Shaping a minibinder against an Aquimarina response regulator domain

The binder covers a largely hydrophobic patch, formed by a helix and neighbouring loops, on a response regulatory domain-containing protein from Aquimarina. Polar and charged side chains line its rim. Nothing here is measured: all structures and effects on binding come from a model.

Target sequence: MKNPLKHILLVDDSPATNFFNETVIKKCDLTQNISVALNGAEALTFFDETKSTLSTPEIIFLDINMPIMNGWEFLDNYKKLNIKNSIVILMIGSNLQPNDKEKLKNYHFIKGDSQKMLNKEFLYNIVNEHFDL

Starting minibinder, 66 residues: SPERRRNIAGLEQLLAQYKEEIFEAEERIRAAPGPDSPEYRELRRELAELRREYRWIEDLYEEVAQ

Folding the sequences together gives this model.
């Protein structure tokens, strides 16, 4: 099925990283819309119906290490919203500290992690695993 | 276009950052205990990941820059 998802959100403070990942996602034909947020506060606006006209993001690719509202702060605020049918994938690479691994258990909606640069195989696997297509 | 040039410059910056990280990982491997240590194996895994990502960024850079 072409574009089985409605909306994917990329949350990373690096425009170049976002450009790379957006381009890879577009080549996979997985989603109708891709949004980019450069920090956690910007990301949260996509879950506020008064600020966004797009459907709720179904996958959030989240860089945990961002300035302003970092990924941990985003996760705490996102958790309060109790969003259904959406998943978060952490973009952490090899840098996750042991203490941070323990913190992840507090966020039931986190369904995986990835290196900061996405690839087609990973994207297809995540979509097939978590979405009934 | 200005957006295209900005994207090319961004990818070039990413490639330079990855080259530095790869160099640092290679140096840490040289300084690590022997090849049977967990530290050495983890550094090798990290280096392989960095090299794979570098190739993906390089491929996109070449596509955009042509």
């Amino acid at each position: 099925m072409k574009n089985p998802l409605k909306h994917i959100l990329l949350v990373d403070d690096s425009p170049a990283t976002n450009f790379f990942n957006e381009t890879v996602i577009k080549k996979c034909d997985l989603t109708q819309n891709i949004s980019v947020a450069l920090n956690g506060a910007e990301a949260l606006t996509f879950f506020d119906e008064t600020k966004s006209t797009l459907s709720t993001p179904e996958i959030i690719f989240l860089d945990i290490n961002m300035p302003i509202m970092n990924g941990w702060e985003f996760l705490d605020n996102y958790k309060k919203l109790n969003i259904k049918n959406s998943i978060v994938i952490l973009m952490i690479g090899s840098n996750l500290q042991p203490n941070d691994k323990e913190k992840l258990k507090n966020y039931h909606f986190i369904k995986g992690d990835s290196q900061k640069m996405l690839n087609k195989e990973f994207l297809y696997n995540i979509v097939n695993e978590h979405f009934d297509l | 276009s200005p957006e295209r040039r900005r994207n090319i410059a961004g990818l070039e910056q990413l490639l330079a950052q990855y080259k530095e990280e790869i160099f640092e990982a290679e140096e840490r491997i040289r300084a690590a205990p022997g090849p049977d240590s967990p530290e050495y194996r983890e550094l090798r895994r990290e280096l392989a990941e960095l090299r794979r990502e570098y190739r993906w960024i390089e491929d996109l850079y070449e596509e955009v820059a042509q």

On the binder's first helix, Asn7 and Leu11 meet target Phe19, while Leu14 and Tyr18 reach target Met117. Its second helix runs past target Gln115, Phe20, Thr23 and Lys27. Replacements are always in the binder, and each mutant is compared with its parent, the best design so far.

We begin with E53L+L60F, in the second helix. Binder Glu53 rests against target Met117, and Leu60 against target Phe20 and Thr23. Predicted affinity is much lower. The new leucine adds target Gln115 and the phenylalanine adds target Phe19, but binder Ile57 loses target Phe20. The ring may crowd its neighbour, although either replacement could be responsible.

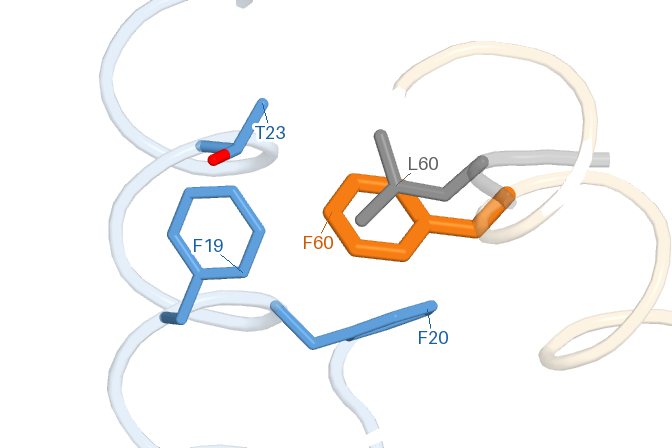
L60F beside target Phe19, Phe20 and Thr23, with the old side chain gray, the new one orange and target residues blue. In every panel, a dashed line is a polar contact in that particular model; the text counts only contacts that most of the models share.

In I8L+E49Q, binder Ile8 has no lasting target contact, while Glu49 hydrogen-bonds to target Gln115. The pair is predicted to strengthen binding and becomes the parent. Leu8 stays off the interface, and Gln49 packs against target Gln115 without the hydrogen bond. Removing a charge at the rim may help, as may leucine's greater helix propensity; the effects cannot be separated.

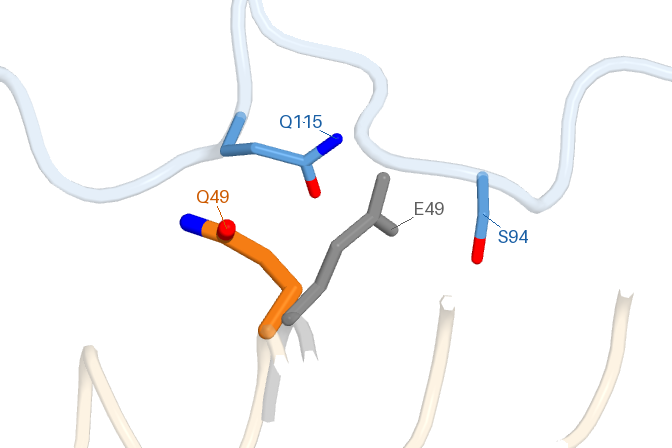
E49Q with target Ser94 and Gln115.

G10D+A16V alters the first helix, where Gly10 grazes target Ala16 and the binder's own Ala16 has no regular partner. The calculation disfavors it. Asp10 now lies against target Ala16, while Val16 remains out of contact. A carboxylate beside a nonpolar surface plausibly pays for shedding water, though valine's poor fit to helices could contribute.

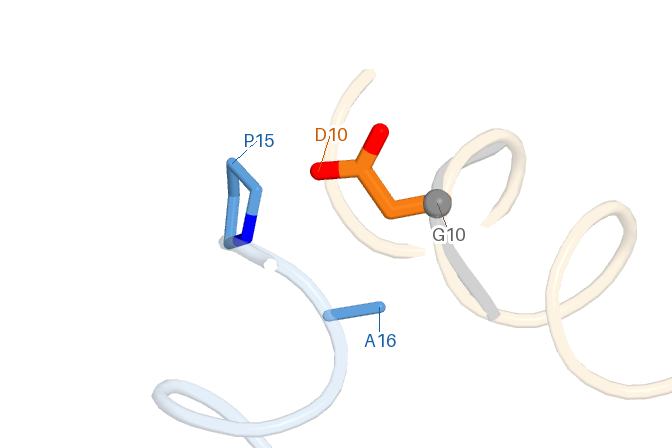
G10D with target Pro15 and Ala16.

L14Q replaces a first-helix leucine that sits on target Ala16 and Met117. It is expected to hurt considerably. Glutamine keeps those neighbours and hydrogen-bonds to target Thr17, but binder Tyr18 loses target Met117 and binder Leu60 loses target Thr23. The new bond apparently cannot repay the loss of hydrophobic packing.

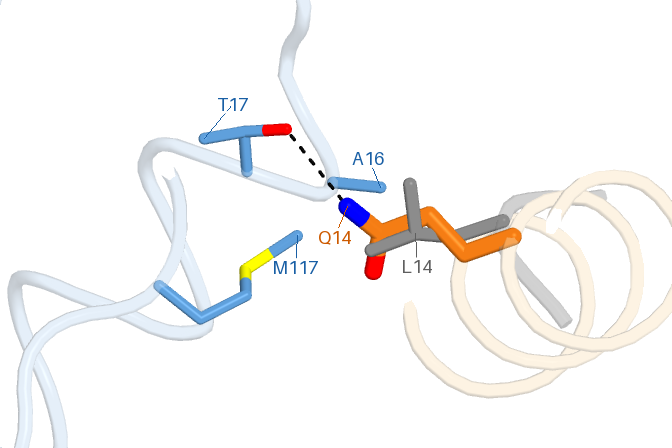
L14Q with target Ala16, Thr17 and Met117.

Next comes E42D+I57T in the second helix. Glu42 lies outside the interface, whereas Ile57 packs against target Phe20 and Met117. Predicted affinity falls steeply. Asp42 is also unengaged, and Thr57 only brushes the isoleucine's partners. A smaller, more polar group in the middle of the patch is the likelier cause, though it is not tested alone.

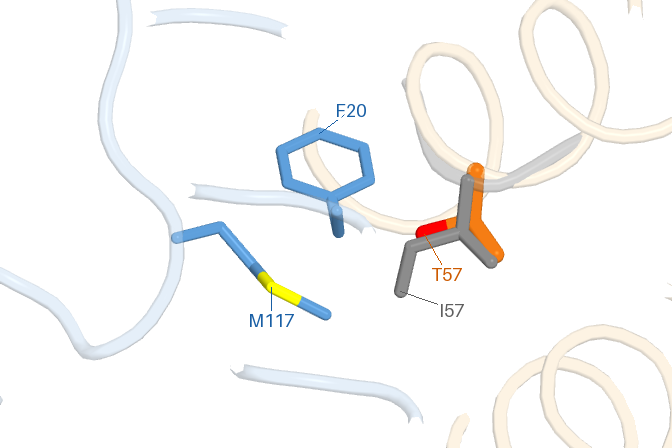
I57T with target Phe20 and Met117.

L60N changes the leucine that, in this parent, touches target Phe19, Phe20 and Thr23. It is strongly disfavored by the calculation. Asparagine finds no stable contact and the binder shifts, bringing its Leu11 and Leu14 onto target Phe20 and its Glu63 into a salt bridge with target Lys120. Binder Gln49 and Glu53 lose their loop partners. A nonpolar side chain at 60 seems to help seat the whole binder.

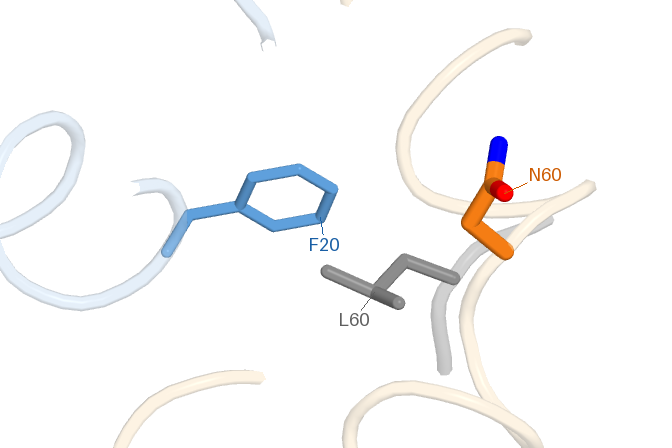
L60N with target Phe20.

L60I exchanges the same leucine for its isomer. Predicted affinity is essentially unchanged, and the parent stays. Isoleucine holds target Phe20 and Thr23 while giving up Phe19, suggesting that similar volume and hydrophobicity are enough.

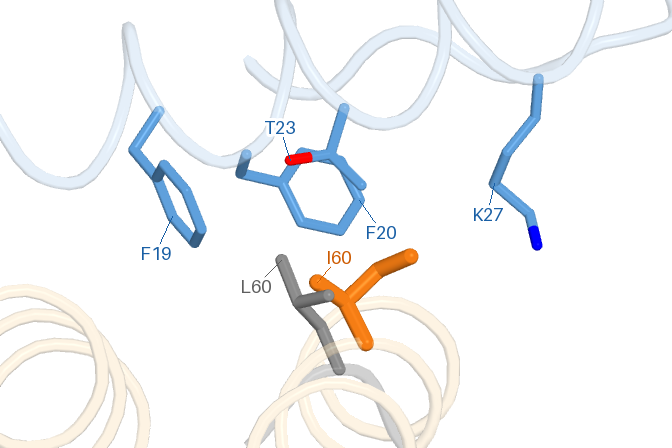
L60I with target Phe19, Phe20, Thr23 and Lys27.

W56M removes a second-helix indole lying across target Phe20, Met117 and Asn119. The calculation has no clear preference, so tryptophan is retained. Methionine reaches the same residues, and binder Glu53 gains hydrogen bonds to the backbone of target Lys116 and Met117. A flexible hydrophobic chain can apparently stand in for the ring, perhaps aided by those bonds.

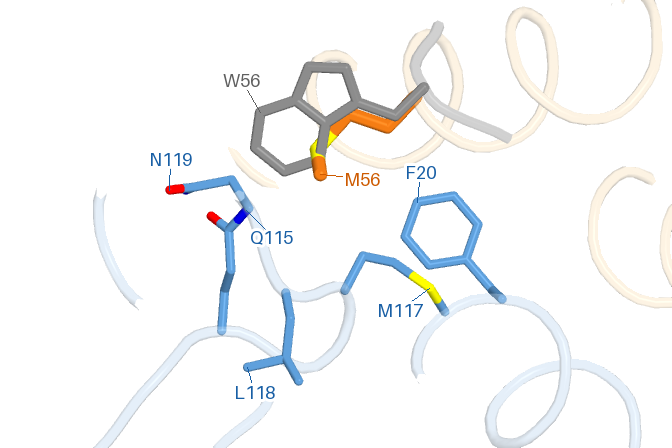
W56M with target Phe20, Gln115, Met117, Leu118 and Asn119.

Q49Y+L60V changes the glutamine beside target Gln115 and the leucine on the target helix. This mutant is predicted to weaken binding greatly. Tyr49 adds packing and a backbone hydrogen bond at target Gly93, and binder Leu11 and Trp56 gain contacts, but Val60 keeps only target Phe20. Valine may be too short, or tyrosine may share the blame. Added contacts do not guarantee a better prediction.

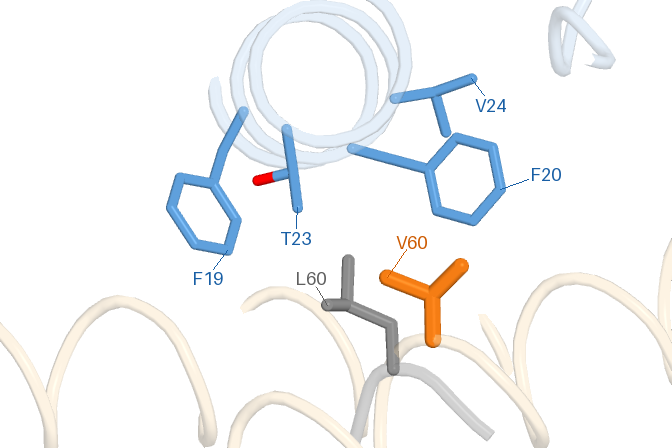
L60V with target Phe19, Phe20, Thr23 and Val24.

Q49F+I57K replaces that glutamine again, together with the isoleucine on target Phe20 and Met117. Predicted affinity is far lower, and the model cannot place the binder reliably. There are no trustworthy contacts to read, but burying lysine's charge against hydrophobic residues is a reasonable suspect.

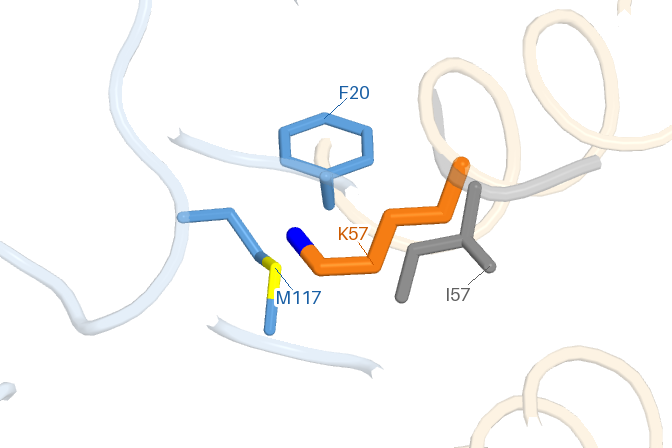
I57K, overlaid on the parent's pose, with target Phe20 and Met117.

In N7I+Q49T, the original Asn7 leans on target Phe19 and Gln49 on target Gln115. The calculation heavily disfavors the pair and yields no dependable arrangement of the complex. Both newcomers branch at the beta carbon, which could strain the helices, but contacts offer no explanation.

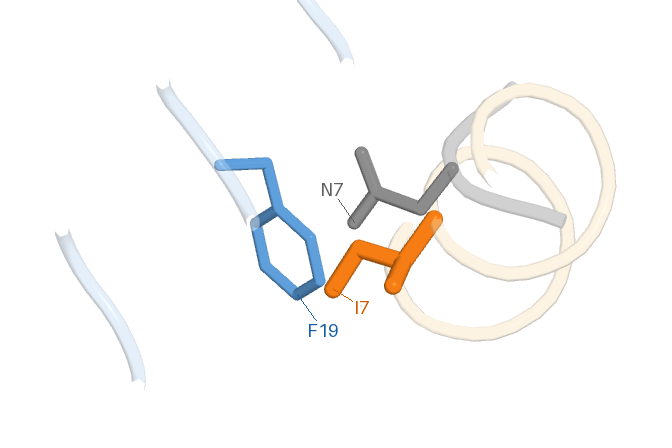
N7I with target Phe19.

L11V+E46S shortens a side chain on each helix: Leu11 touches target Phe19, and Glu46 touches target Ser94. It is expected to hurt badly. Val11 still meets the ring, while Ser46 no longer holds a target contact. Looser packing at 11, lost reach at 46, or both may be the cause.

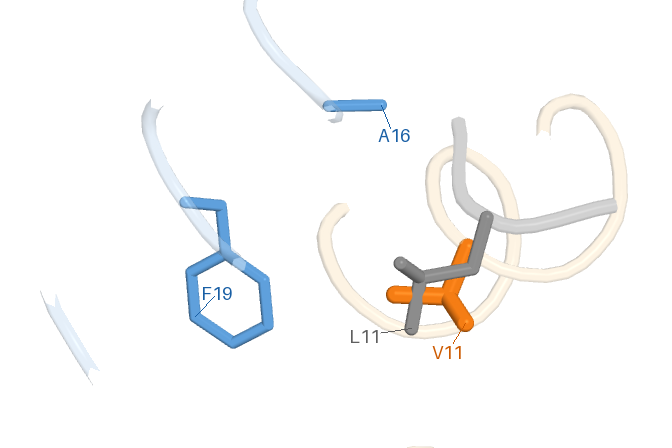
L11V with target Ala16 and Phe19.

G10W puts a large side chain where glycine only skims target Ala16. Predicted affinity is higher, and this mutant becomes the parent. The indole spreads over target Pro15, Ala16 and Phe19, although binder Val64 slips away from that phenylalanine. Tryptophan probably buries nonpolar surface that glycine leaves open, without the charge that aspartate brings.

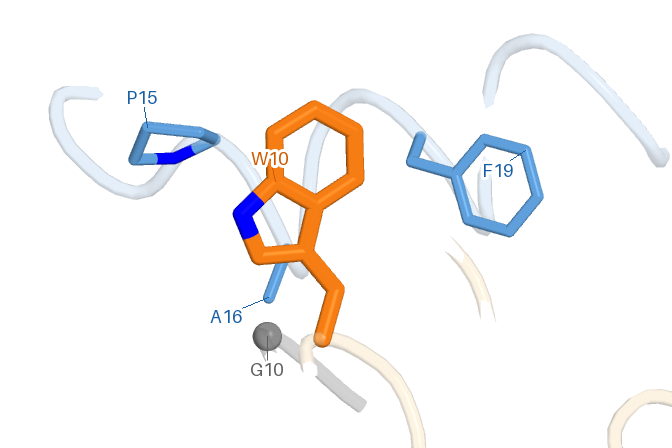
G10W with target Pro15, Ala16 and Phe19.

Q49M+V64L involves Gln49, against target Gln115, and Val64, now at the fringe of target Phe19. It is expected neither to help nor to hurt, and is not carried forward. Met49 keeps the same partner and Leu64 restores packing on the ring. These peripheral contacts may simply be worth little extra.

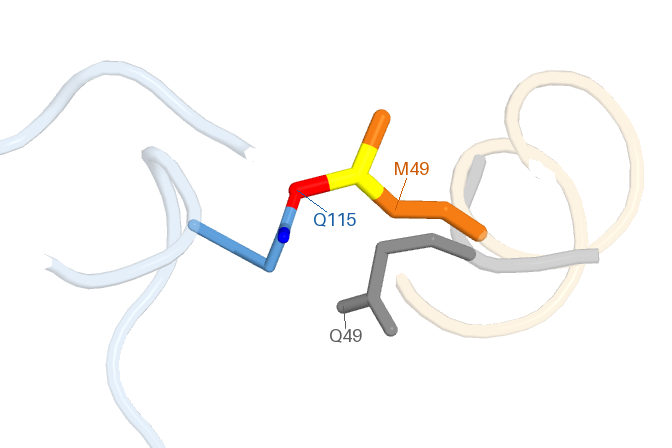
Q49M with target Gln115.

L14K+Q49N replaces the leucine now nestled among target Ala16, Thr17 and Met117, and shortens the glutamine beside target Gln115. Binding is predicted to weaken sharply, and the binder's placement becomes uncertain. Together with L14Q, this suggests that position 14 tolerates polar groups poorly, though Asn49 may contribute.

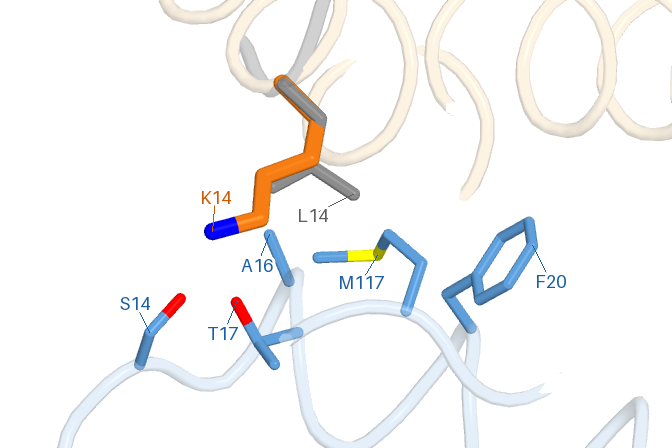
L14K, overlaid on the parent's pose, with target Ser14, Ala16, Thr17, Phe20 and Met117.

Q13N+E63D trims a methylene from Gln13, which grazes target Ala16, and from Glu63, which forms a salt bridge with target Lys27. Predicted affinity drops a long way. Asp63 keeps the bridge and Asn13 falls out of contact; binder Glu53 loses target Gln115 while binder Val64 regains target Phe19. These modest changes do not explain so large a drop. The lower helix propensity of both new residues might.

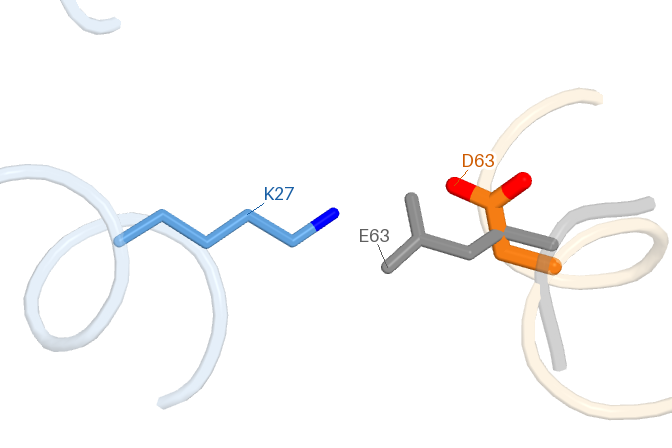
E63D with target Lys27.

A32V changes a binder loop residue away from the interface. The calculation rates it level with the parent, which is kept. Valine makes no target contact either, consistent with a neutral result.

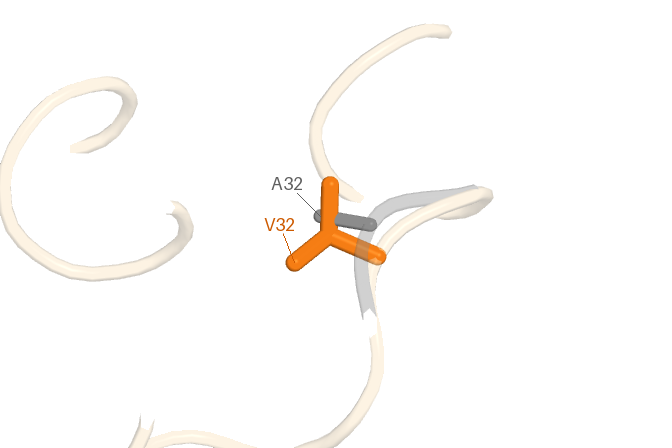
A32V, with no target residue near enough to draw.

L60Y puts a phenol in place of the leucine resting on target Phe20 and Thr23. It is predicted to weaken binding severely, and no convincing complex emerges. As with the phenylalanine mutant, the ring is probably too bulky for this site.

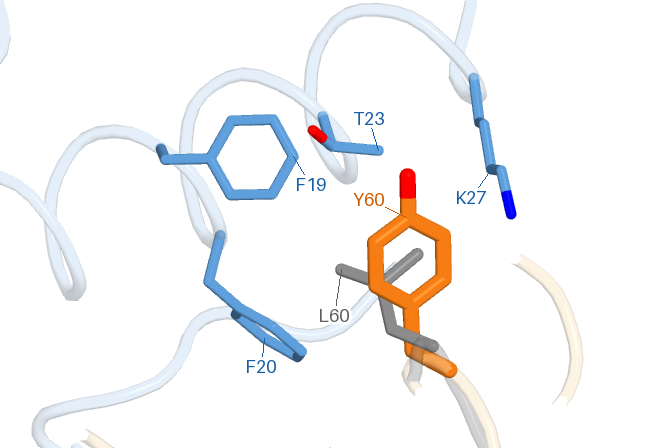
L60Y with target Phe19, Phe20, Thr23 and Lys27.

The best design overall is I8L+G10W+E49Q. Its predicted affinity is much higher than that of the starting binder, and its interface is modelled with confidence.

Final sequence: SPERRRNLAWLEQLLAQYKEEIFEAEERIRAAPGPDSPEYRELRRELAQLRREYRWIEDLYEEVAQ

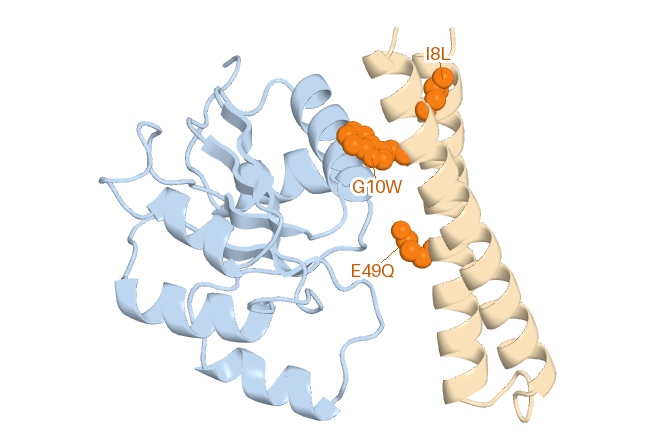
The final complex, with the target pale blue, the binder pale orange and side chains that differ from the start as orange spheres.

The predictions favor a binder that covers target Ala16, Phe19, Phe20 and Met117 with well-fitted hydrophobic side chains. On the first helix, that means tryptophan at 10, leucine at 14 and probably leucine at 11, flanked by Asn7 and Tyr18. On the second, it means tryptophan or methionine at 56, probably isoleucine at 57, and leucine or isoleucine at 60.

At the rim, the favored design pairs binder Glu46 with target Asn95, binder Gln49 with target Gln115, and binder Glu63 with target Lys27, though none of these positions is tested alone. The calculations argue against polar or charged groups within the hydrophobic patch and against aromatic or undersized residues at 60. More tentatively, they discourage shortening the rim side chains or introducing residues that form helices poorly.